Substitutions in an antibody Fv against a Bacteroidota RNA-binding protein

The target, an RNA-binding protein from Bacteroidota: MTKRENDSFSIEDLMQNFIKENNLSKGMQKIKVEETWTKMMGPGVANHTTSVKLQNKTLIVQLKSSVLREELSYGKEKIIKLMNEELGSSVISKLMLV

The starting Fv, with heavy (HC) and light (LC) chains each numbered sequentially: VH: QVQLQESGPGLVKPSETLSLTCTVSGFSMDDDFFHWVRQAPGKGLEWLGVINDDGEAEYNTPFTSRLTISVDTSKNQFSLKLSSVTAADTAVYYCARDDDDDFDHWGQGTLVTVSS VL: EIVLTQSPDFQSVTPKEKVTITCRASQSVDDDLHWYQQKPDQSPKLLIKHESTLASGIPSRFSGSGSGTDFTLTINSLEAEDAATYYCQQTLGGPETFGQGTKLEIK

The two are predicted to dock like this:
Amino acid sequence: MTKRENDSFSIEDLMQNFIKENNLSKGMQKIKVEETWTKMMGPGVANHTTSVKLQNKTLIVQLKSSVLREELSYGKEKIIKLMNEELGSSVISKLMLV
Amino acid sequence: QVQLQESGPGLVKPSETLSLTCTVSGFSMDDDFFHWVRQAPGKGLEWLGVINDDGEAEYNTPFTSRLTISVDTSKNQFSLKLSSVTAADTAVYYCARDDDDDFDHWGQGTLVTVSS
Amino acid sequence: EIVLTQSPDFQSVTPKEKVTITCRASQSVDDDLHWYQQKPDQSPKLLIKHESTLASGIPSRFSGSGSGTDFTLTINSLEAEDAATYYCQQTLGGPETFGQGTKLEIK
């Protein structure tokens, strides 16, 4: 949370720096990626999602609907682009639908 | 040195299951992705699917009902089973390791012929 | 699926000349485009990764360029050992796909 001024560091800014320096970003990045998937794809897709994880730069999403896997497979590039835009950096280079 | 080697029967009867194993040596399979690719005689390369070290697999769309890829990291192996084969499944089958999305190491390939 | 179309399908070339092979993707694949060389009865061999990065052990006469949908593999001074079939591959979108191949022969 940020107190009031653009020139002061927020607690959030200090946490981001701490995460980078202590190599904690994998765990926090996993949580952020899972939250971003849910937010972006909406409740219909989220209800069929059983697992979301990041291995290297590959987003691996387990879906319990084979019809949904096939339908989403046609838009993988767009999904990757939108996920990276929401995450603020090029975190994901590939999507696996399992 | 990193090596991949395919093994399995070279002849399979129509309607039966094609089964291949890729043995990996010279490195741990941890945090890696492994692929199967095939090439029909005189034709180009066709991607079949990918598996990670946790056994999570994705398949090329035409194969989702017939293809199973599995992994056994304790044996440094991953495998392919393709059910209900026809003559159209005759091909050289390759296994490959994925290093940052490029396939830097390939097996030598094994020809599987589907014939009665 | 993302279709990769190579040109030409076949080319007969004189040694020491420059060779250009193109790969066009049906939609953008960013820089996730790779090139492989395959000689008869051999497995494919990685030449160029991520559009323009030379793979380990590959001679500097090979180079890659392009972006998005239009990619080029160049052999600046053809050697006899470069007679092979060349494939482009995209790994951005699923399923992963290869071009149909370009067969290169020496005159």

All structures and outcomes here were computed predictions, and none was measured experimentally.

1. The first mutant had glutamate in place of HC Asp101, which hydrogen-bonded to target Ser93. Predicted binding was greatly reduced from the start, which remained the running best. No reliable complex emerged. Since the charge was conserved, the extra length probably fitted poorly in this background.

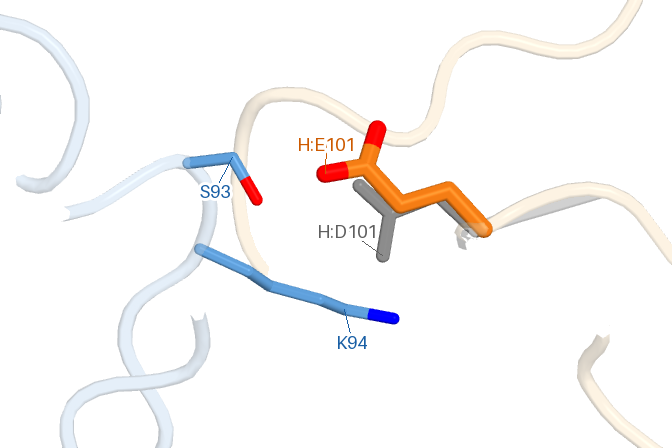
Glutamate (orange) in place of HC Asp101 (gray), with target Ser93 and Lys94 (blue). The close-ups each come from a single predicted structure, whose polar contacts are dashed; a bond that most other predictions lack is treated as absent in the text.

2. Lysine went in place of HC Asp32, glutamate in place of HC Asp54 and alanine in place of LC Ser28. HC Asp54 had formed a salt bridge with target Lys53, while HC Asp32 grazed target Gln55 and LC Ser28 grazed target Glu77. The mutant ranked far lower. Its placement was uncertain, and no single substitution could be blamed.

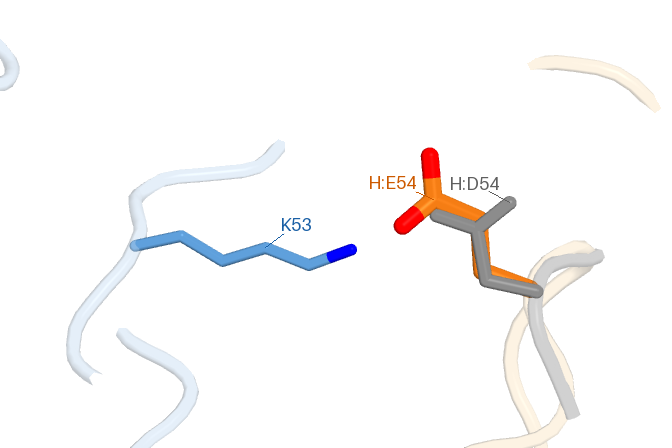
Glutamate in place of HC Asp54, with target Lys53.

3. Leucine was put in place of LC Asp32, which only brushed target Ser93. This was predicted to boost binding, and the mutant became the running best. Leucine touched that serine just as lightly, but HC Glu56 now packed against target Val98. Shedding a charge at the interface may have helped, though the local contacts offered no clear explanation.

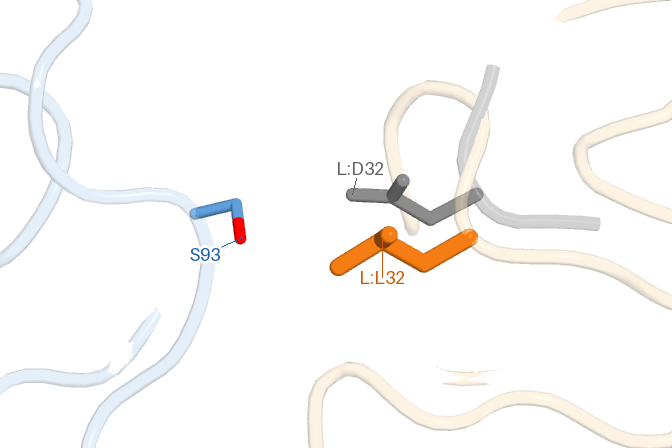
Leucine in place of LC Asp32, with target Ser93.

4. Asparagine stood in place of HC Asp31, which had a backbone hydrogen bond to target Asn56. Predicted binding was weaker. The Fv shifted, leaving the asparagine in faint contact with target Gln55, Asn56 and Thr58. As the side chains are similar in shape, the negative charge may have helped position the loop.

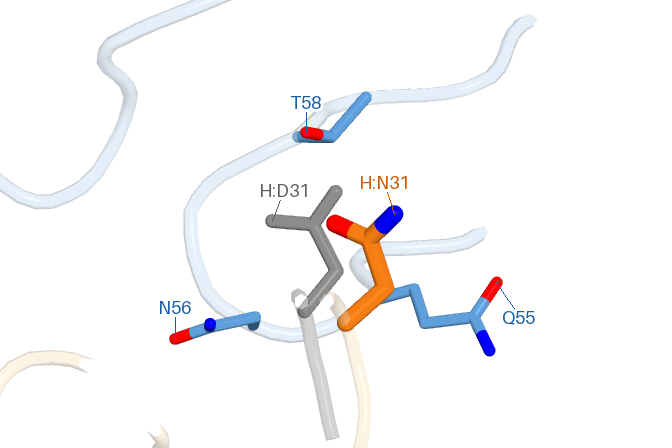
Asparagine in place of HC Asp31, with target Gln55, Asn56 and Thr58.

5. This mutant combined glutamate in place of HC Asp54, asparagine in place of HC Glu58, threonine in place of HC Asp98 and arginine in place of LC Ser28. The acids had paired with target Lys53, Lys76 and Lys94, respectively, and the serine had hydrogen-bonded to target Glu77. It ranked far lower and had no dependable binding mode. Removing acidic partners from a lysine-rich surface was a likely cause.

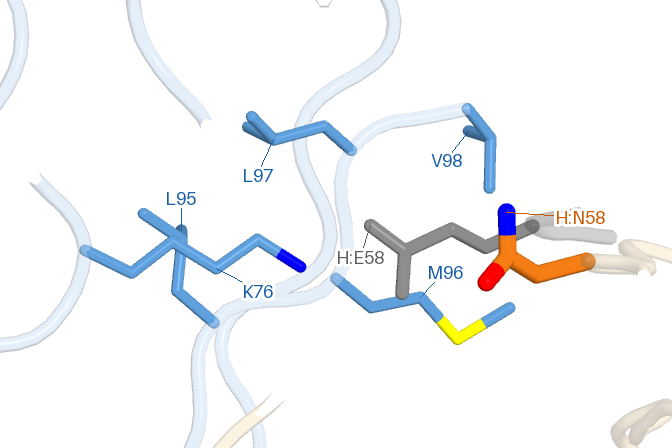
Asparagine in place of HC Glu58, with target Lys76, Met96 and Leu97.

6. Glutamate went in place of HC Asp101, serine in place of LC Thr91 and phenylalanine in place of LC Leu92. The aspartate had bonded to target Ser93 and Lys94, the threonine's backbone to target Lys94, and the leucine had rested on target Glu77. Predicted binding was reduced. Phenylalanine also reached target Ile80, but HC Glu101 made no salt bridge and LC Ser28 lost its hydrogen bond to target Glu77. Polar losses perhaps outweighed the added packing.

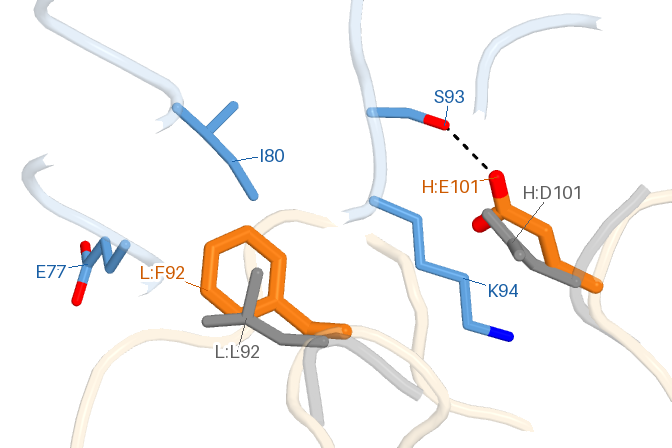
Phenylalanine in place of LC Leu92 and glutamate in place of HC Asp101, with target Glu77, Ile80, Ser93 and Lys94.

7. Histidine was tried in place of HC Asp32, which lightly touched target Gln55. The substitution was predicted to diminish binding. The Fv sat differently, with histidine grazing target Asn56. Despite its scant contact, the aspartate may have contributed through charge or loop shape.

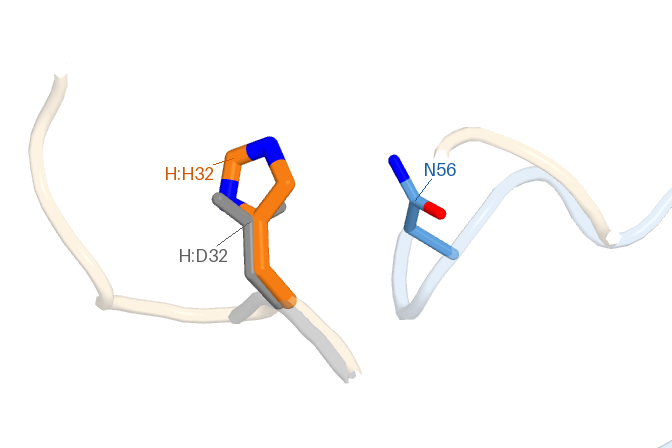
Histidine in place of HC Asp32, with target Asn56.

8. Threonine went in place of HC Asp31, whose backbone bonded to target Asn56. Predicted binding was much weaker, and the complex could not be modelled with confidence. Together with mutant 4, this suggested that the aspartate side chain mattered even though the bond came from the backbone.

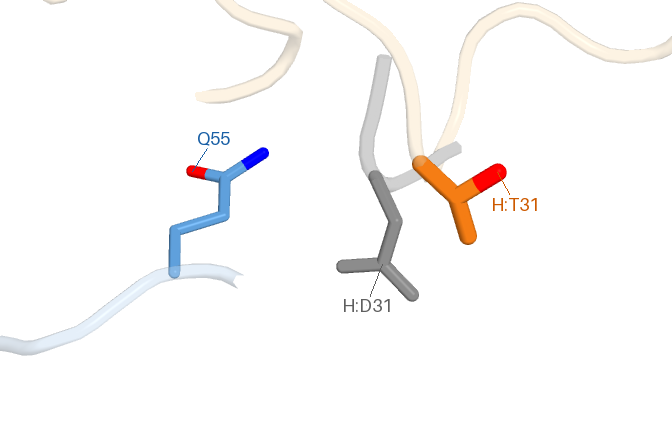
Threonine in place of HC Asp31, with target Gln55.

9. Methionine was put in place of HC Glu58, and glutamine in place of both LC Gly93 and LC Gly94. The glutamate had engaged target Lys76, Met96 and the Leu97 backbone, while the glycines skimmed the target around Ser73 and Lys76. The mutant ranked far lower, with no reliable placement. Methionine cannot replace a carboxylate's polar bonds, and the glutamines may also have crowded the loop.

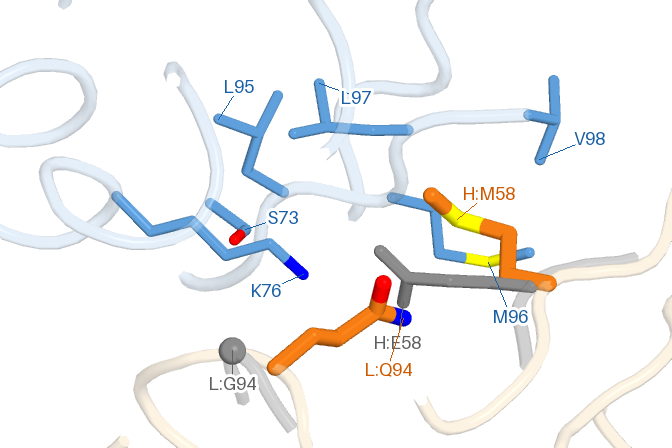
Methionine in place of HC Glu58 and glutamine in place of LC Gly94, with target Ser73, Lys76, Met96 and Leu97.

10. This mutant had threonine in place of HC Asn52, aspartate in place of LC Leu32 and lysine in place of LC Gly94. The asparagine had hydrogen-bonded to target Gln55; the leucine had brushed target Ser93, and the glycine target Ser73 and Lys76. Predicted binding was sharply reduced, and no convincing complex formed. Possible causes were a lost hydrogen bond, the reversal of mutant 3 and repulsion from target Lys76.

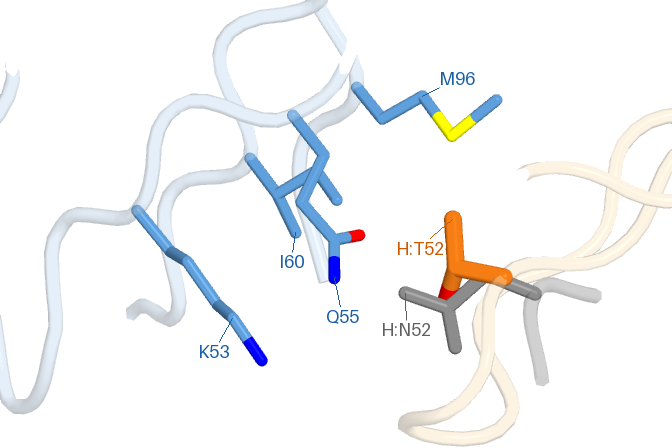
Threonine in place of HC Asn52, with target Lys53, Gln55, Ile60 and Met96.

11. Alanine went in place of HC Glu56, aspartate in place of HC Glu58 and tyrosine in place of LC Glu96. These glutamates had formed salt bridges with target Lys53, Lys76 and Lys94, respectively. The mutant ranked lower. All those bridges disappeared, although tyrosine lay against target Lys94. HC Phe33 and Val50 also came away from target Met96, and HC Asp31 lost its backbone bond, suggesting a general loosening.

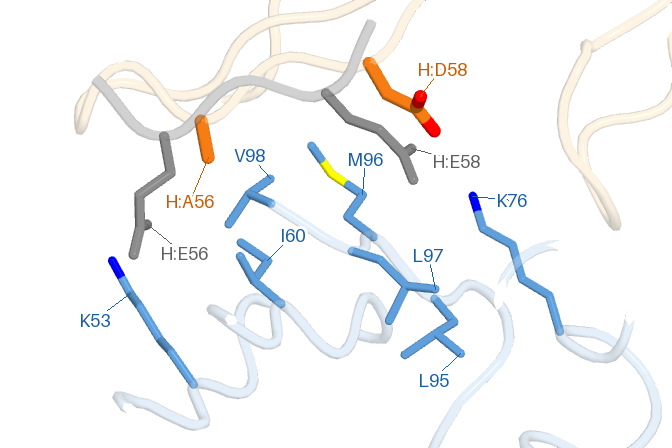
Aspartate in place of HC Glu58 and alanine in place of HC Glu56, with target Lys53, Ile60, Lys76, Met96 and Val98.

12. Lysine stood in place of HC Asp101, arginine in place of LC Ser28 and leucine in place of LC Glu96. Both acids had paired with target Lys94, and the serine had bonded to target Glu77. Predicted binding was far weaker. In a different arrangement, HC Lys101 bonded to target Gln62 and the Val98 backbone but lay near the like charge of target Arg69. Neither new LC residue kept steady contact. Stripping acids from around target Lys94 probably undid the original fit.

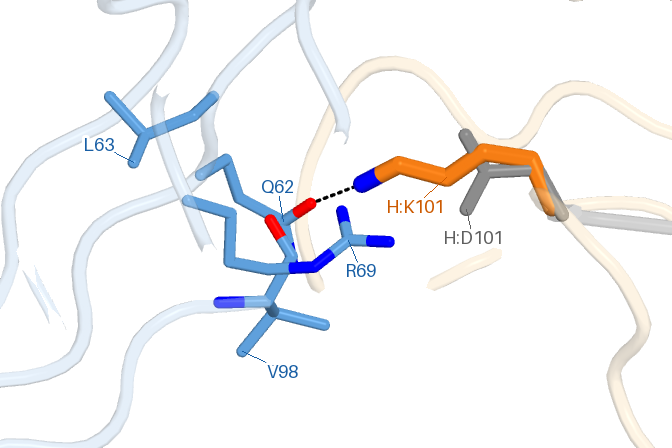
Lysine in place of HC Asp101, with target Gln62, Leu63, Arg69 and Val98.

13. Glutamate went in place of both HC Asp98 and HC Asp101, phenylalanine in place of LC Leu92 and methionine in place of LC Pro95. The aspartates had paired with target Lys94, the leucine had rested on target Glu77, and the proline had no lasting contact. Predicted binding was improved, making this the running best. HC Glu98 kept its salt bridge, whereas HC Glu101 kept only the bond to target Ser93, and LC Ser28 lost its hydrogen bond. Phenylalanine spread across target Glu77, Ile80 and Lys81, methionine met target Lys76, and LC Gly93 bonded backbone to backbone with target Ser93 and Leu95. Because mutant 6 shared HC Glu101 and LC Phe92, the gain seemed to depend on the combination, perhaps through a loop freed of proline.

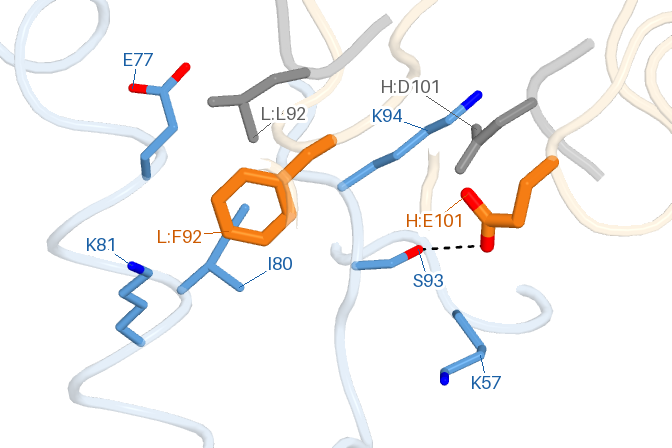
Phenylalanine in place of LC Leu92 and glutamate in place of HC Asp101, with target Glu77, Ile80, Lys81, Ser93 and Lys94.

14. This mutant carried glutamate in place of HC Asp54, phenylalanine in place of LC Leu32, asparagine in place of LC Thr91 and leucine in place of LC Phe92. On the target, the old residues had respectively paired with Lys53, rested on Ser93, grazed Ser93 and Lys94, and covered Glu77, Ile80 and Lys81. It ranked far lower. The salt bridge and serine contact survived, and asparagine leaned on target Lys94, but LC Leu92 reached only target Glu77. Reduced helix coverage plausibly contributed, though it was not tested alone.

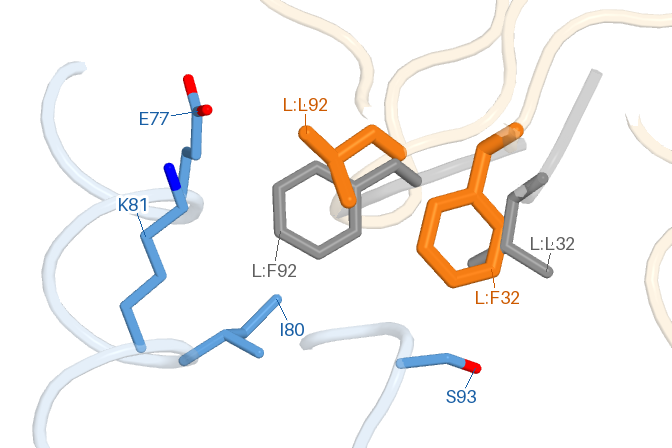
Leucine in place of LC Phe92 and phenylalanine in place of LC Leu32, with target Glu77, Ile80, Lys81 and Ser93.

15. Glutamine was put in place of HC Asp53, asparagine in place of HC Glu56 and serine in place of LC Thr91. The aspartate had hydrogen-bonded to target Gln55, the glutamate had paired with target Lys53, and the threonine had brushed target Ser93 and Lys94. The mutant ranked higher and became the running best. Glutamine and serine preserved the old contacts, while asparagine traded the salt bridge for packing against target Ile60 and Val98. HC Glu101 also settled against target Lys57, Ser93 and Lys94. With HC Asp54 still serving target Lys53, a closer fit may have been worth more than extra charge.

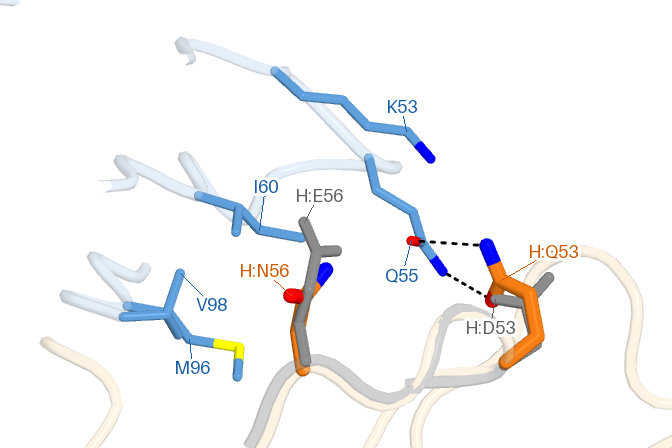
Asparagine in place of HC Glu56 and glutamine in place of HC Asp53, with target Lys53, Gln55, Ile60 and Val98.

16. Asparagine was tried in place of LC Leu32, which lay against target Ser93. Predicted binding was essentially unchanged, and the running best kept leucine. Asparagine only grazed the serine, HC Glu101 stopped packing there, and HC Asp54 lost its salt bridge. Tolerance of a neutral polar residue suggested that mutant 3 had gained more from losing aspartate than from adding hydrophobic surface.

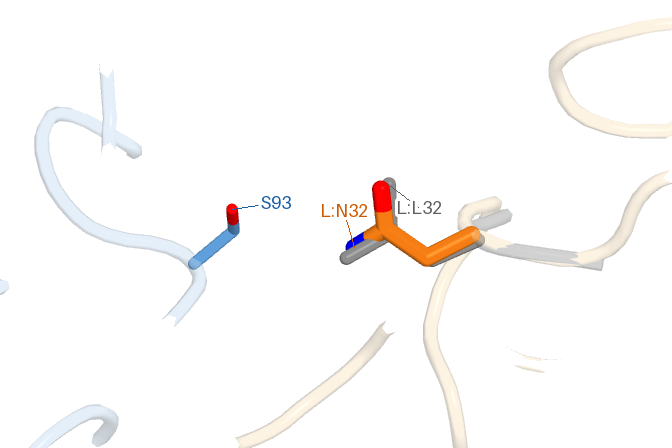
Asparagine in place of LC Leu32, with target Ser93.

17. Tryptophan went in place of HC Glu58, which paired with target Lys76, packed against target Met96 and hydrogen-bonded to the backbone of target Leu97. This was predicted to diminish binding greatly. Only the methionine contact remained, and HC Asn56 came away from target Ile60 and Val98. The bulky ring apparently disturbed its neighbours while offering no substitute for the carboxylate.

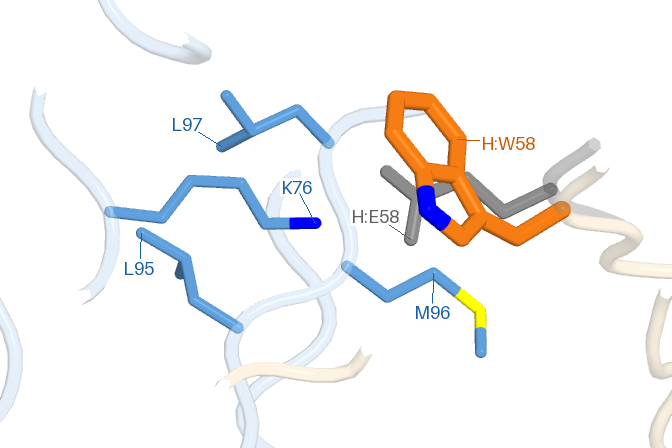
Tryptophan in place of HC Glu58, with target Lys76, Leu95, Met96 and Leu97.

18. Asparagine stood in place of both HC Gln53 and LC Ser91, with aspartate in place of HC Glu58. The glutamine had bonded to target Gln55, the serine had skimmed target Ser93 and Lys94, and the glutamate had engaged target Lys76, Met96 and Leu97. Predicted binding was weaker. HC Asn53 kept the hydrogen bond, and LC Asn91 packed against target Lys94 as HC Glu101 lost packing there. HC Asp58 retained only the salt bridge, probably being too short for the other contacts.

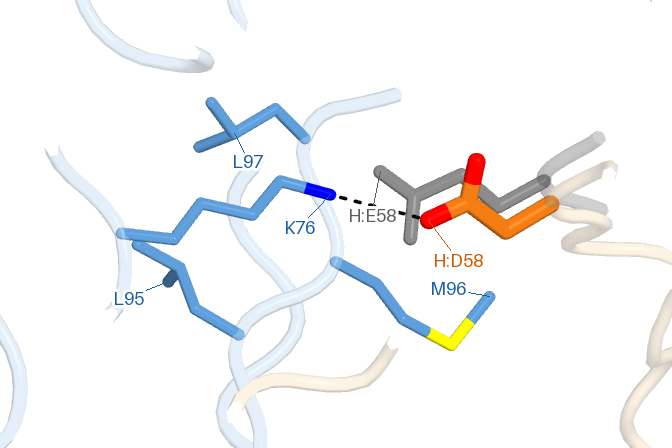
Aspartate in place of HC Glu58, with target Lys76, Leu95, Met96 and Leu97.

The best design overall was mutant 15, which also carried the substitutions of mutants 3 and 13 and ranked far higher than the start. Its confidently predicted complex contained HC Gln53, Asn56, Glu98 and Glu101, and LC Leu32, Ser91, Phe92 and Met95.

Its sequence: VH: QVQLQESGPGLVKPSETLSLTCTVSGFSMDDDFFHWVRQAPGKGLEWLGVINQDGNAEYNTPFTSRLTISVDTSKNQFSLKLSSVTAADTAVYYCAREDDEDFDHWGQGTLVTVSS VL: EIVLTQSPDFQSVTPKEKVTITCRASQSVDDLLHWYQQKPDQSPKLLIKHESTLASGIPSRFSGSGSGTDFTLTINSLEAEDAATYYCQQSFGGMETFGQGTKLEIK

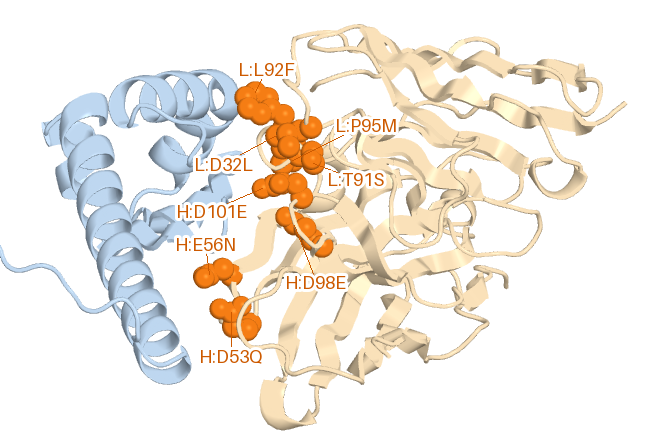
The final complex, with the target pale blue, the binder pale orange and side chains that differ from the start as orange spheres.

The predictions favored a binder that met the target's lysines with well-placed acids. The clearest case was glutamate at HC 58, long enough to reach target Lys76, Met96 and the Leu97 backbone together. HC Glu98 and LC Glu96 paired with target Lys94, and HC Asp54 with target Lys53, although that last bridge appeared dispensable. Aspartates at HC 31 and 32 were preferred despite little direct contact.

Around these charges, the favored design laid HC Phe33 and Asn56 on the target's strands and the aromatic LC Phe92 on its helix. Polar side chains at HC 52 and 53 bonded to target Gln55, HC Glu101 to target Ser93, and the LC Gly93 backbone to target Ser93 and Leu95. Neutral leucine or asparagine suited LC 32.

The predictions argued against replacing HC Glu58, Asp31 or Asp32. Less directly, since these substitutions came only in groups, they disfavored adding positive charge, removing acids around target Lys94, enlarging LC Gly93 and Gly94, and shrinking LC Phe92.